# Substitutions in a nanobody against aminodeoxychorismate/anthranilate synthase component 2

Target, bacterial aminodeoxychorismate/anthranilate synthase component 2: MKVLLVDAFDSFVYVIEHYYSALGVETQVVRVNEDPLTRYREWQPDLLVLGPGPGTPQEHGYFNLLKNIDSSQPVFGVCLGHQAIGEYFGWQLTHAPTVQHGKFSNISHDGKGVFSGLPNPMRVVRYHSLVLQCSDRSNEIYMSAYDTTENNVMALRHRDRPIEGVQFHPESIGTEDGLKIIQNSLKLVSMFKNPKLLSSY

Starting nanobody, numbered sequentially rather than by an antibody scheme: QVQLVESGGGLVQVGGSLRLSCVVSGSTFSGFPIGWYRQAPGKRREMVADIFENGNTNYAGSVKGRFTISRDNAKKTSYLQMNNVKPEDTGVYYCRLAFFEGYWGQGTQVTVSS

Folding the sequences together gives this model.
Amino acid sequence: MKVLLVDAFDSFVYVIEHYYSALGVETQVVRVNEDPLTRYREWQPDLLVLGPGPGTPQEHGYFNLLKNIDSSQPVFGVCLGHQAIGEYFGWQLTHAPTVQHGKFSNISHDGKGVFSGLPNPMRVVRYHSLVLQCSDRSNEIYMSAYDTTENNVMALRHRDRPIEGVQFHPESIGTEDGLKIIQNSLKLVSMFKNPKLLSSY
Amino acid sequence: QVQLVESGGGLVQVGGSLRLSCVVSGSTFSGFPIGWYRQAPGKRREMVADIFENGNTNYAGSVKGRFTISRDNAKKTSYLQMNNVKPEDTGVYYCRLAFFEGYWGQGTQVTVSS
């Protein structure tokens, strides 16, 4: 199992990397300015993780990366990466009603995908001033979790592709069962066969 | 314009049952969780239950095992079946789309009497 983490200049990516390494996963980190698309093509990871970062997804080239990966490629987005996936598939970024800097929220989730076997509601840590706004005209992705107080989108899932994202930080010590979120993200790989796993038999 | 209309409230005896309905009009219903909330006099509004498009549900501990939330996506309607009601269940019940602030219904009053 190979995981490529994209670093959008946020040290939290190395906490995420540590968790994947502790699960016995082979992991590489690539910064957004180190040509992540070439690294993706050369290394052929089983899972692509779009990491957190400051600013907007477009500033870090996340749209170009999403556009140029195989449509069957498993992807997991964290914070900025979640925002990138949502915006790429037709949702809009907007300002959160309240700026969150290390604050706890209780989320309700659908018990599937990355949320399989997790408590509901669950407590998470948030570090963001932007939040996705769902579009009633987009049918490719759907909301898999939300904050029950402010009604903000907290997670998304693609209906047909092995793609999920979370707005909160599963790597934060304050996020309840955050390690299980990271472990469950590996299940995205089992949803679709990775073409590079096929042998020339 | 999105509107949410709750109905089915009223007076109910302790241990009795009520079924609340929430009809959404003016926009899409599919793809969004819908939640039921309640507000007792002088108290903050609290979540009671919610349901996702895939049918997965969450309940507040105070109502788990007594209330059942459901949804009919074709009718853009959510239902809250309230069984074995208690005096603590008295309040105004609201439904809400898990989408934006401002998608509150007008509420329906539930009064539990002994």

All structures and effects of substitutions here are inferred from computational predictions of the interface, and none is measured.

1. G31D+R96S. The binder's Gly31, in CDR1, grazes target Tyr142, Met143 and Arg159, while Arg96, in CDR3, rests against target Asn151. It would seem that G31D+R96S leaves predicted affinity lower than that of the starting design, which remains the running best. Asp31 forms a salt bridge with Arg159 and Ser96 hydrogen-bonds to Asn151, but the backbones of binder Leu97 and Phe100 lose their hydrogen bonds to Asn151. That loss may outweigh the gains.

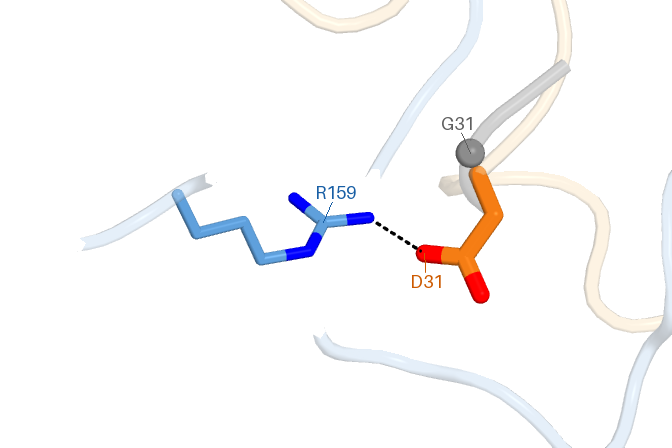
G31D beside target Arg159, with the old side chain in gray, the new one in orange and the target in blue. In every panel, a dashed line is a polar contact in that particular model; the discussion ignores those that don't recur across predictions.

2. F32Y+D50G. Binder Phe32, in CDR1, lies against target Cys134 and Asp136. Asp50, in CDR2, hydrogen-bonds to target Ser108 and Tyr146 and also presses against that tyrosine. Carrying F32Y+D50G, the binder is predicted to bind far worse than the running best, and the pair is dropped. No reliable bound arrangement emerges. Glycine cannot supply the aspartate's side-chain hydrogen bonds, a plausible cause, though the substitutions are not tested separately.

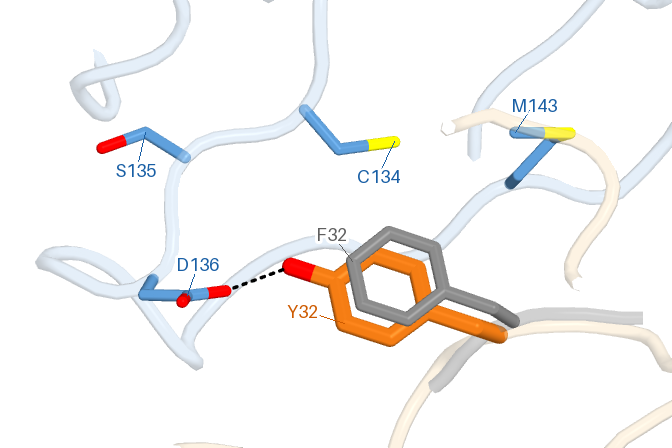
F32Y with target Cys134, Ser135, Asp136 and Met143.

3. D50Y+F99L. Binder Asp50 bonds to target Ser108 and Tyr146, and Phe99, in CDR3, contacts target Cys134. Carrying D50Y+F99L, the binder is, in relation to the running best, severely impaired in modelled binding. Neither substitution is kept. The variant's placement is too uncertain to assign contacts, but a tyrosine may be too large for the space that Asp50 occupies.

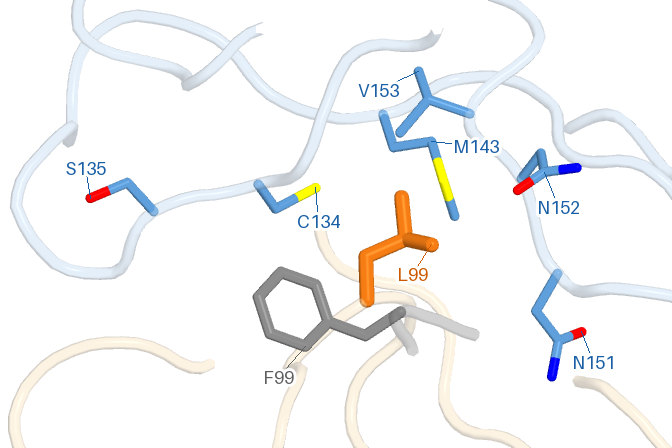
F99L with target Cys134, Ser135, Met143 and Asn151 to Val153.

4. N54D+L97N. Binder Asn54, in CDR2, brushes target Asp110 and Lys112, and the backbone of Leu97, in CDR3, hydrogen-bonds to target Asn151. The variant's computed binding roughly parallels that of the running best, which stays. Asp54 gains a salt bridge with Lys112 but sits near the like charge of Asp110. Asn97 holds no steady contact, and binder Phe100 loses its bond to Asn151 while framework Tyr37 gains one. These changes may cancel.

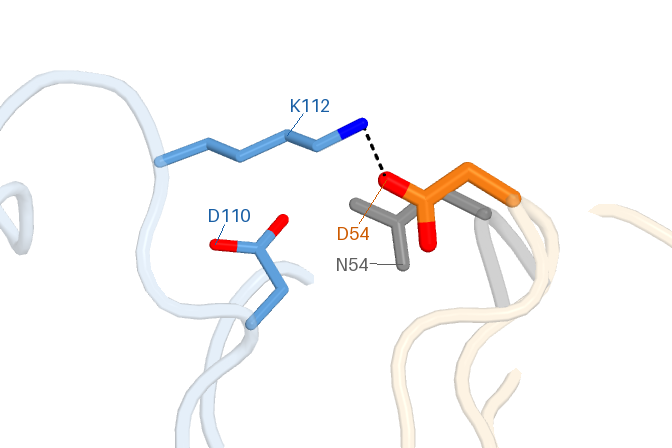
N54D with target Asp110 and Lys112.

5. T28I+D50V. Binder Thr28, in CDR1, leans on target Asp136, and Asp50 bonds to target Ser108 and Tyr146. Once T28I+D50V is introduced, the nanobody is expected to become a much weaker binder, so the pair is set aside. The complex cannot be modelled with confidence. Valine is close to aspartate in size but nonpolar, which suggests that position 50 needs hydrogen bonding as well as fit.

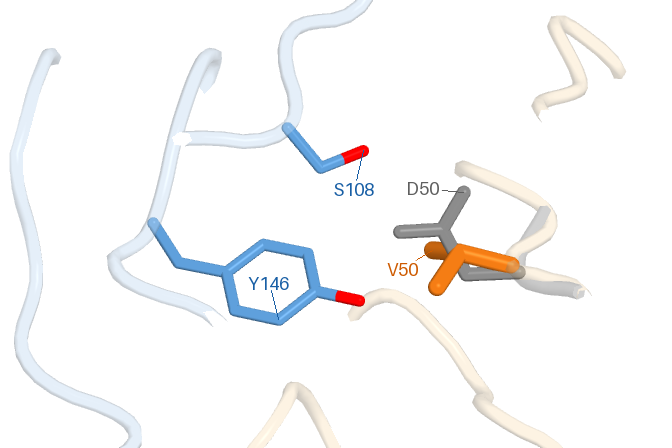
D50V, overlaid on the earlier design's pose, with target Ser108 and Tyr146.

6. N54D+F99S. Binder Asn54 lightly touches target Asp110 and Lys112, and Phe99 sits against target Cys134. It would seem that N54D+F99S leaves predicted affinity higher, and this variant becomes the running best. Asp54 again pairs with Lys112 close to Asp110. The Ser99 backbone takes over the hydrogen bond to target Asn151 from binder Phe100, which now meets target Thr94. A small residue at 99 may let CDR3 settle better, although neither substitution is tried alone.

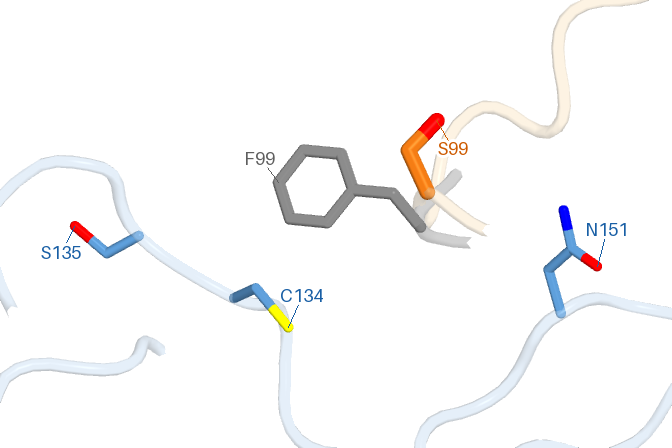
F99S with target Cys134, Ser135 and Asn151.

7. F52D+G102E. Binder Phe52, in CDR2, covers target Ser108, His109, Asp110, Ser144, Ala145 and Tyr146, while Gly102, in CDR3, just reaches target Asn151. Carrying F52D+G102E, the binder is computed to bind far worse than the running best, and both are discarded. No dependable complex is obtained. Aspartate at 52 would remove a broad packing surface and put negative charge near Asp110, either of which could contribute.

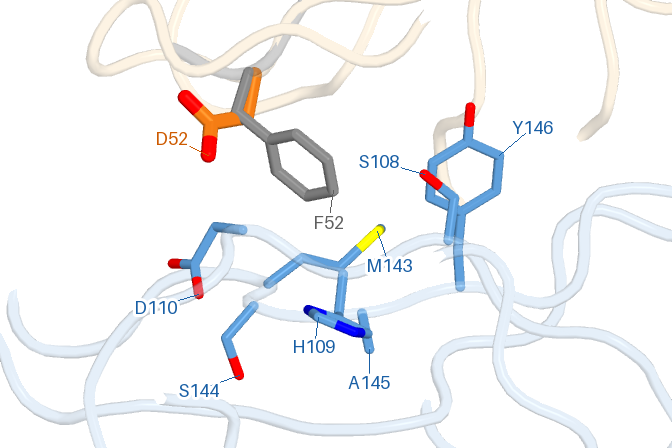
F52D, overlaid on the earlier design's pose, with target Ser108 to Asp110 and Met143 to Tyr146.

8. F52Y+N58S. Binder Phe52 spans the same target patch, and Asn58, also in CDR2, hydrogen-bonds to target Ser108, Asn120 and the His109 backbone. Carrying F52Y+N58S, the binder is greatly impaired in predicted binding relative to the running best, which stands. Its position on the target is unresolved. The added hydroxyl may not fit at 52, and serine may be too short to reach the partners of Asn58.

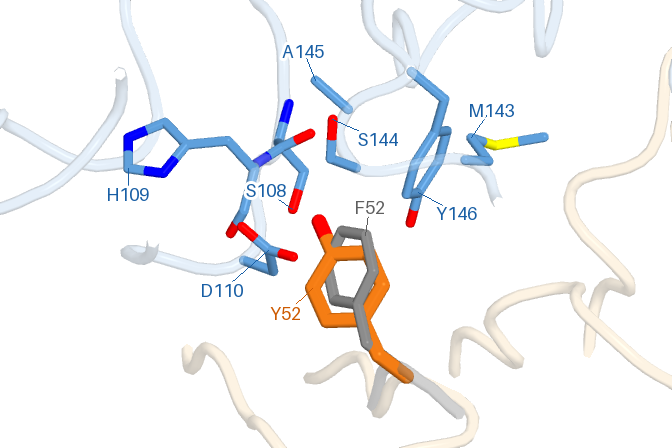
F52Y, overlaid on the earlier design's pose, with target Ser108 to Asp110 and Met143 to Tyr146.

9. D50Y+D54E. Binder Asp50 bonds to target Ser108 and Tyr146, and Asp54 pairs with target Lys112 near Asp110. In modelled binding, the D50Y+D54E variant underperforms the running best by a wide margin and is not kept. There are no trustworthy contacts to inspect. D50Y now gives the same result with different partners, which points toward position 50 as the cause.

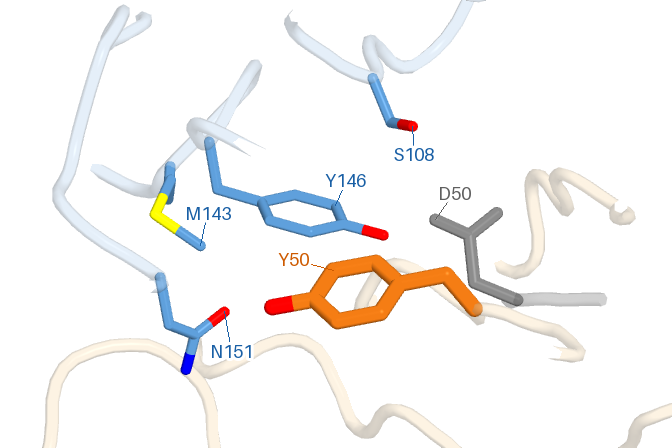
D50Y with target Ser108, Met143, Tyr146 and Asn151.

10. F52K+A98W. Binder Phe52 lies across target Ser108 to Asp110 and Ser144 to Tyr146, and Ala98, in CDR3, also touches Tyr146. Once F52K+A98W is introduced, the nanobody becomes a far weaker binder in the prediction, and the running best is retained. No clear binding mode appears. Lysine lacks the flat face of phenylalanine, and tryptophan may crowd Tyr146, so either could be responsible.

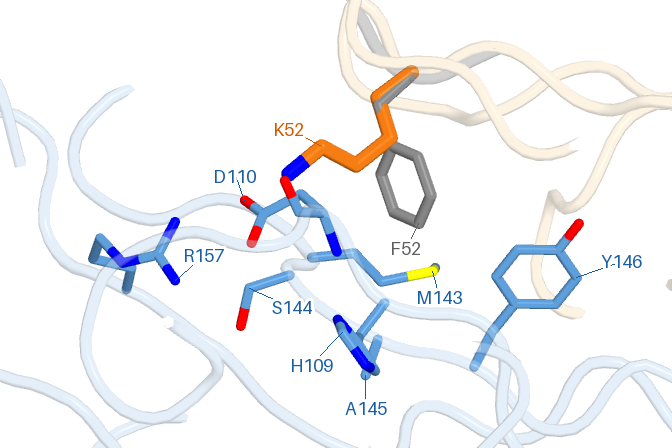
F52K, overlaid on the earlier design's pose, with target His109, Asp110, Met143 to Tyr146 and Arg157.

11. F52Y+N56T. Binder Phe52 covers the patch that includes target Asp110, while Asn56, in CDR2, rests on Asp110 and hydrogen-bonds to its backbone. It would seem that F52Y+N56T leaves computed affinity much lower, so neither is carried forward. The bound geometry is again uncertain. This second large loss with F52Y suggests that even an extra hydroxyl is poorly tolerated, though the branched Thr56 may share the blame.

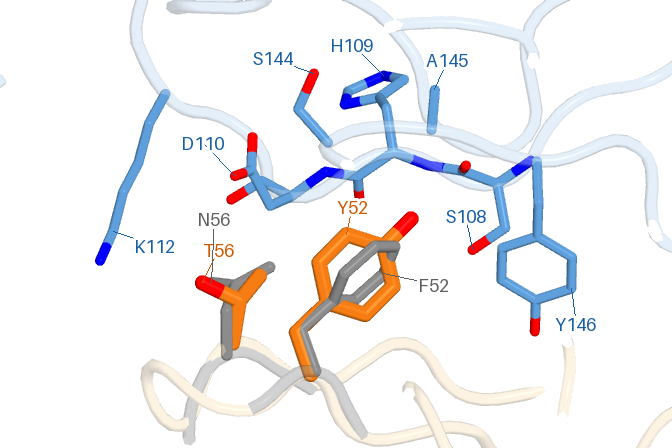
F52Y+N56T, overlaid on the earlier design's pose, with target Ser108 to Asp110, Lys112 and Ser144 to Tyr146.

12. G31L+F100R. Binder Gly31 scarcely meets target Met143, and Phe100, in CDR3, lies against target Thr94 and Gln133. Carrying G31L+F100R, the binder is predicted to bind better than the running best and replaces it. Leu31 contacts target Ser135 and Asp136, and Arg100 hydrogen-bonds to the backbone of target His95. Binder Thr28 leaves Asp136, and Asn56 shifts from target Asp110 to Lys112. The gain may come from added CDR1 packing, arginine's long polar reach, or both.

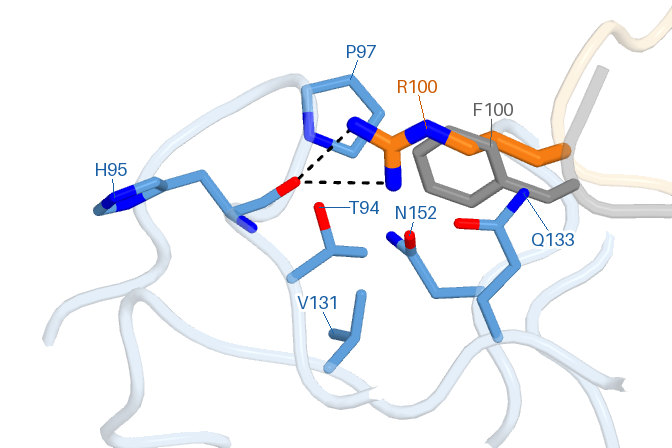
F100R with target Thr94, His95, Pro97, Val131, Gln133 and Asn152.

13. D50P+R96N. Binder Asp50 bonds to target Ser108 and Tyr146, and Arg96 now hydrogen-bonds to the backbone of target Thr148 and Thr149. Carrying D50P+R96N, the binder is, in relation to the running best, heavily impaired in expected binding, and the pair is dropped. Pro50 only skims Ser108, Tyr146 and their neighbors, and Asn96 hardly reaches target Asn151. Losing the hydrogen bonds at both positions is the likely reason.

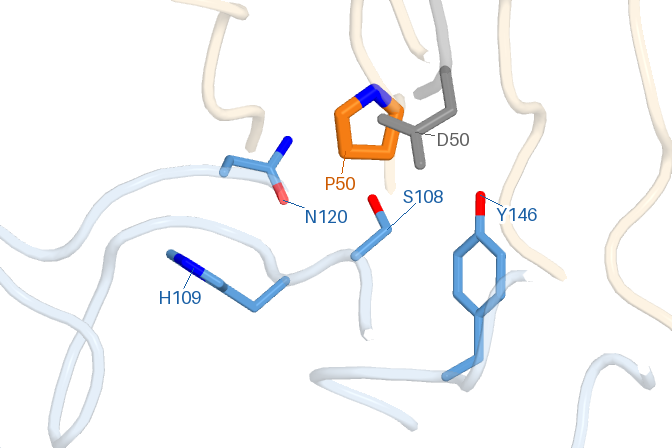
D50P with target Ser108, His109, Asn120 and Tyr146.

14. F32Y+E53T. Binder Phe32 contacts target Cys134, and Glu53, in CDR2, forms a salt bridge with target Arg159. The F32Y+E53T variant outperforms the running best in predicted binding and takes its place. Tyr32 keeps Cys134 and adds target Met143. Thr53 gives up the salt bridge and only grazes target Tyr142, but binder Asp54 now settles against Tyr142 and Asn56 regains contact with target Asp110. Closer packing may more than repay the lost charge pair. The result also suggests that D50G drives the loss in variant 2.

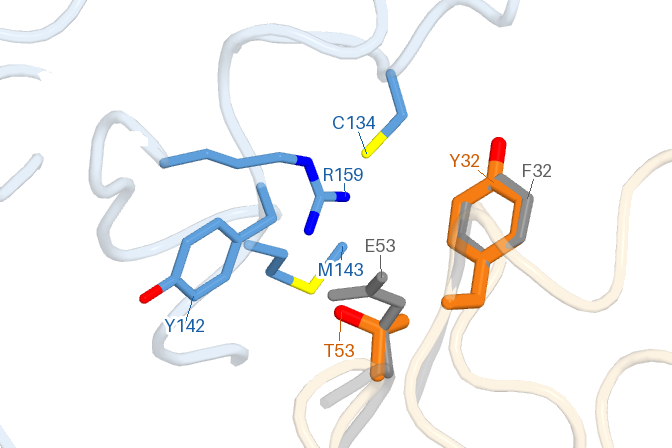
F32Y+E53T with target Cys134, Tyr142, Met143 and Arg159.

15. D54N+N56A. Binder Asp54 now rests on target Tyr142, near the like charge of Asp110, and Asn56 touches target Asp110 and Lys112. Once D54N+N56A is introduced, the nanobody is modelled as a tighter binder and becomes the running best. The restored Asn54 keeps Tyr142 and hydrogen-bonds to Asp110, Ala56 still touches Asp110, and binder Asn58 gains packing against target Asn120. Replacing repulsion with a hydrogen bond plausibly helps, though the smaller Ala56 may contribute too.

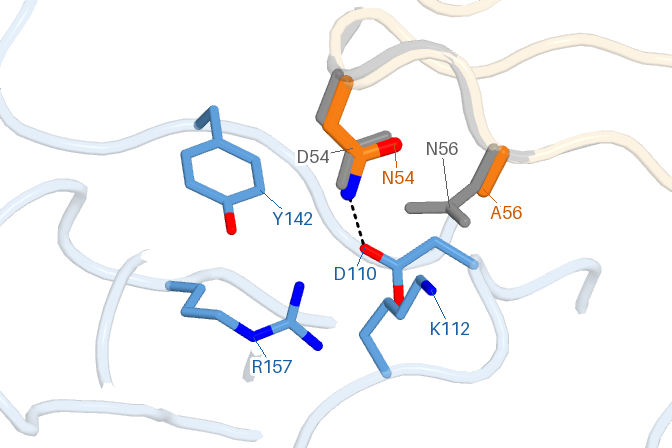
D54N+N56A with target Asp110, Lys112, Tyr142 and Arg157.

16. N58Y+S99Y. Binder Asn58 hydrogen-bonds to target Ser108, Asn120 and the His109 backbone, and the Ser99 backbone bonds to target Asn151. Carrying N58Y+S99Y, the binder is expected to bind far worse than the running best, and neither is kept. Tyr99 preserves the backbone bond, whereas Tyr58 merely leans on Asn120. The lost polar network at 58 is the likelier cause, although bulk at 99 may also cost something.

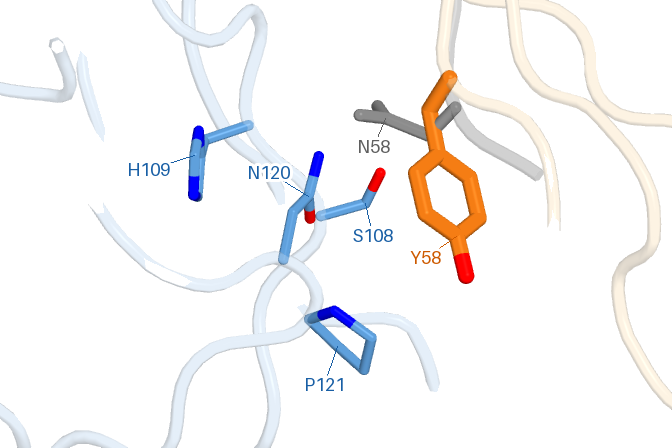
N58Y with target Ser108, His109, Asn120 and Pro121.

The best design overall is variant 15, which carries G31L+F32Y+E53T+N56A+F99S+F100R relative to the start. Its interface is modelled with confidence, and it is predicted to bind far better than the starting nanobody.

Final sequence: QVQLVESGGGLVQVGGSLRLSCVVSGSTFSLYPIGWYRQAPGKRREMVADIFTNGATNYAGSVKGRFTISRDNAKKTSYLQMNNVKPEDTGVYYCRLASREGYWGQGTQVTVSS

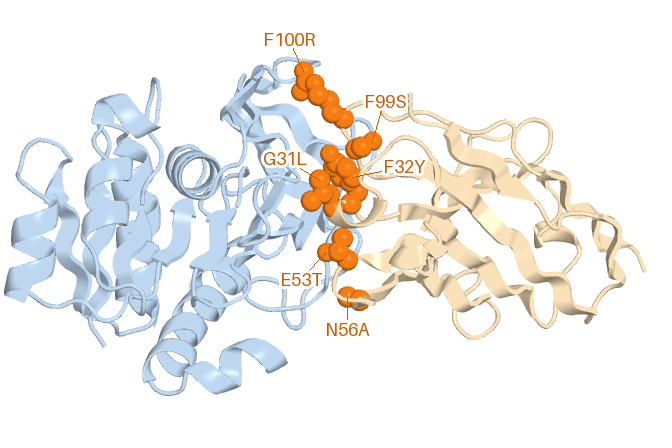
The whole final complex, with the target in pale blue, the binder in pale orange and side chains that differ from the start as orange spheres.

Against this target, the predictions favor a CDR2 core of Asp50, Phe52 and Asn58. The short acidic side chain at 50 bonds to target Ser108 and Tyr146, the plain aromatic ring at 52 spans target Ser108 to Asp110 and Ser144 to Tyr146, and the amide at 58 links target Ser108, His109 and Asn120. Every variant that alters one of these has far worse predicted binding, though always alongside a second substitution.

Around that core, the predictions favor Leu31 and Tyr32 for packing against target Cys134 to Asp136 and Met143, with small or neutral Thr53, Asn54 and Ala56 near target Tyr142 and Asp110. In CDR3 they favor a small Ser99, backbone hydrogen bonds from positions 97 and 99 to target Asn151, and arginines at 96 and 100 that reach the target backbone at Thr149 and His95. These preferences also rest on paired substitutions.

The predictions argue against removing, enlarging or making nonpolar the side chain at binder position 50, adding charge or a hydroxyl at 52, and giving up the amide at 58. They also give little reason to pursue salt bridges to target Lys112 or Arg159, since the best design has neither.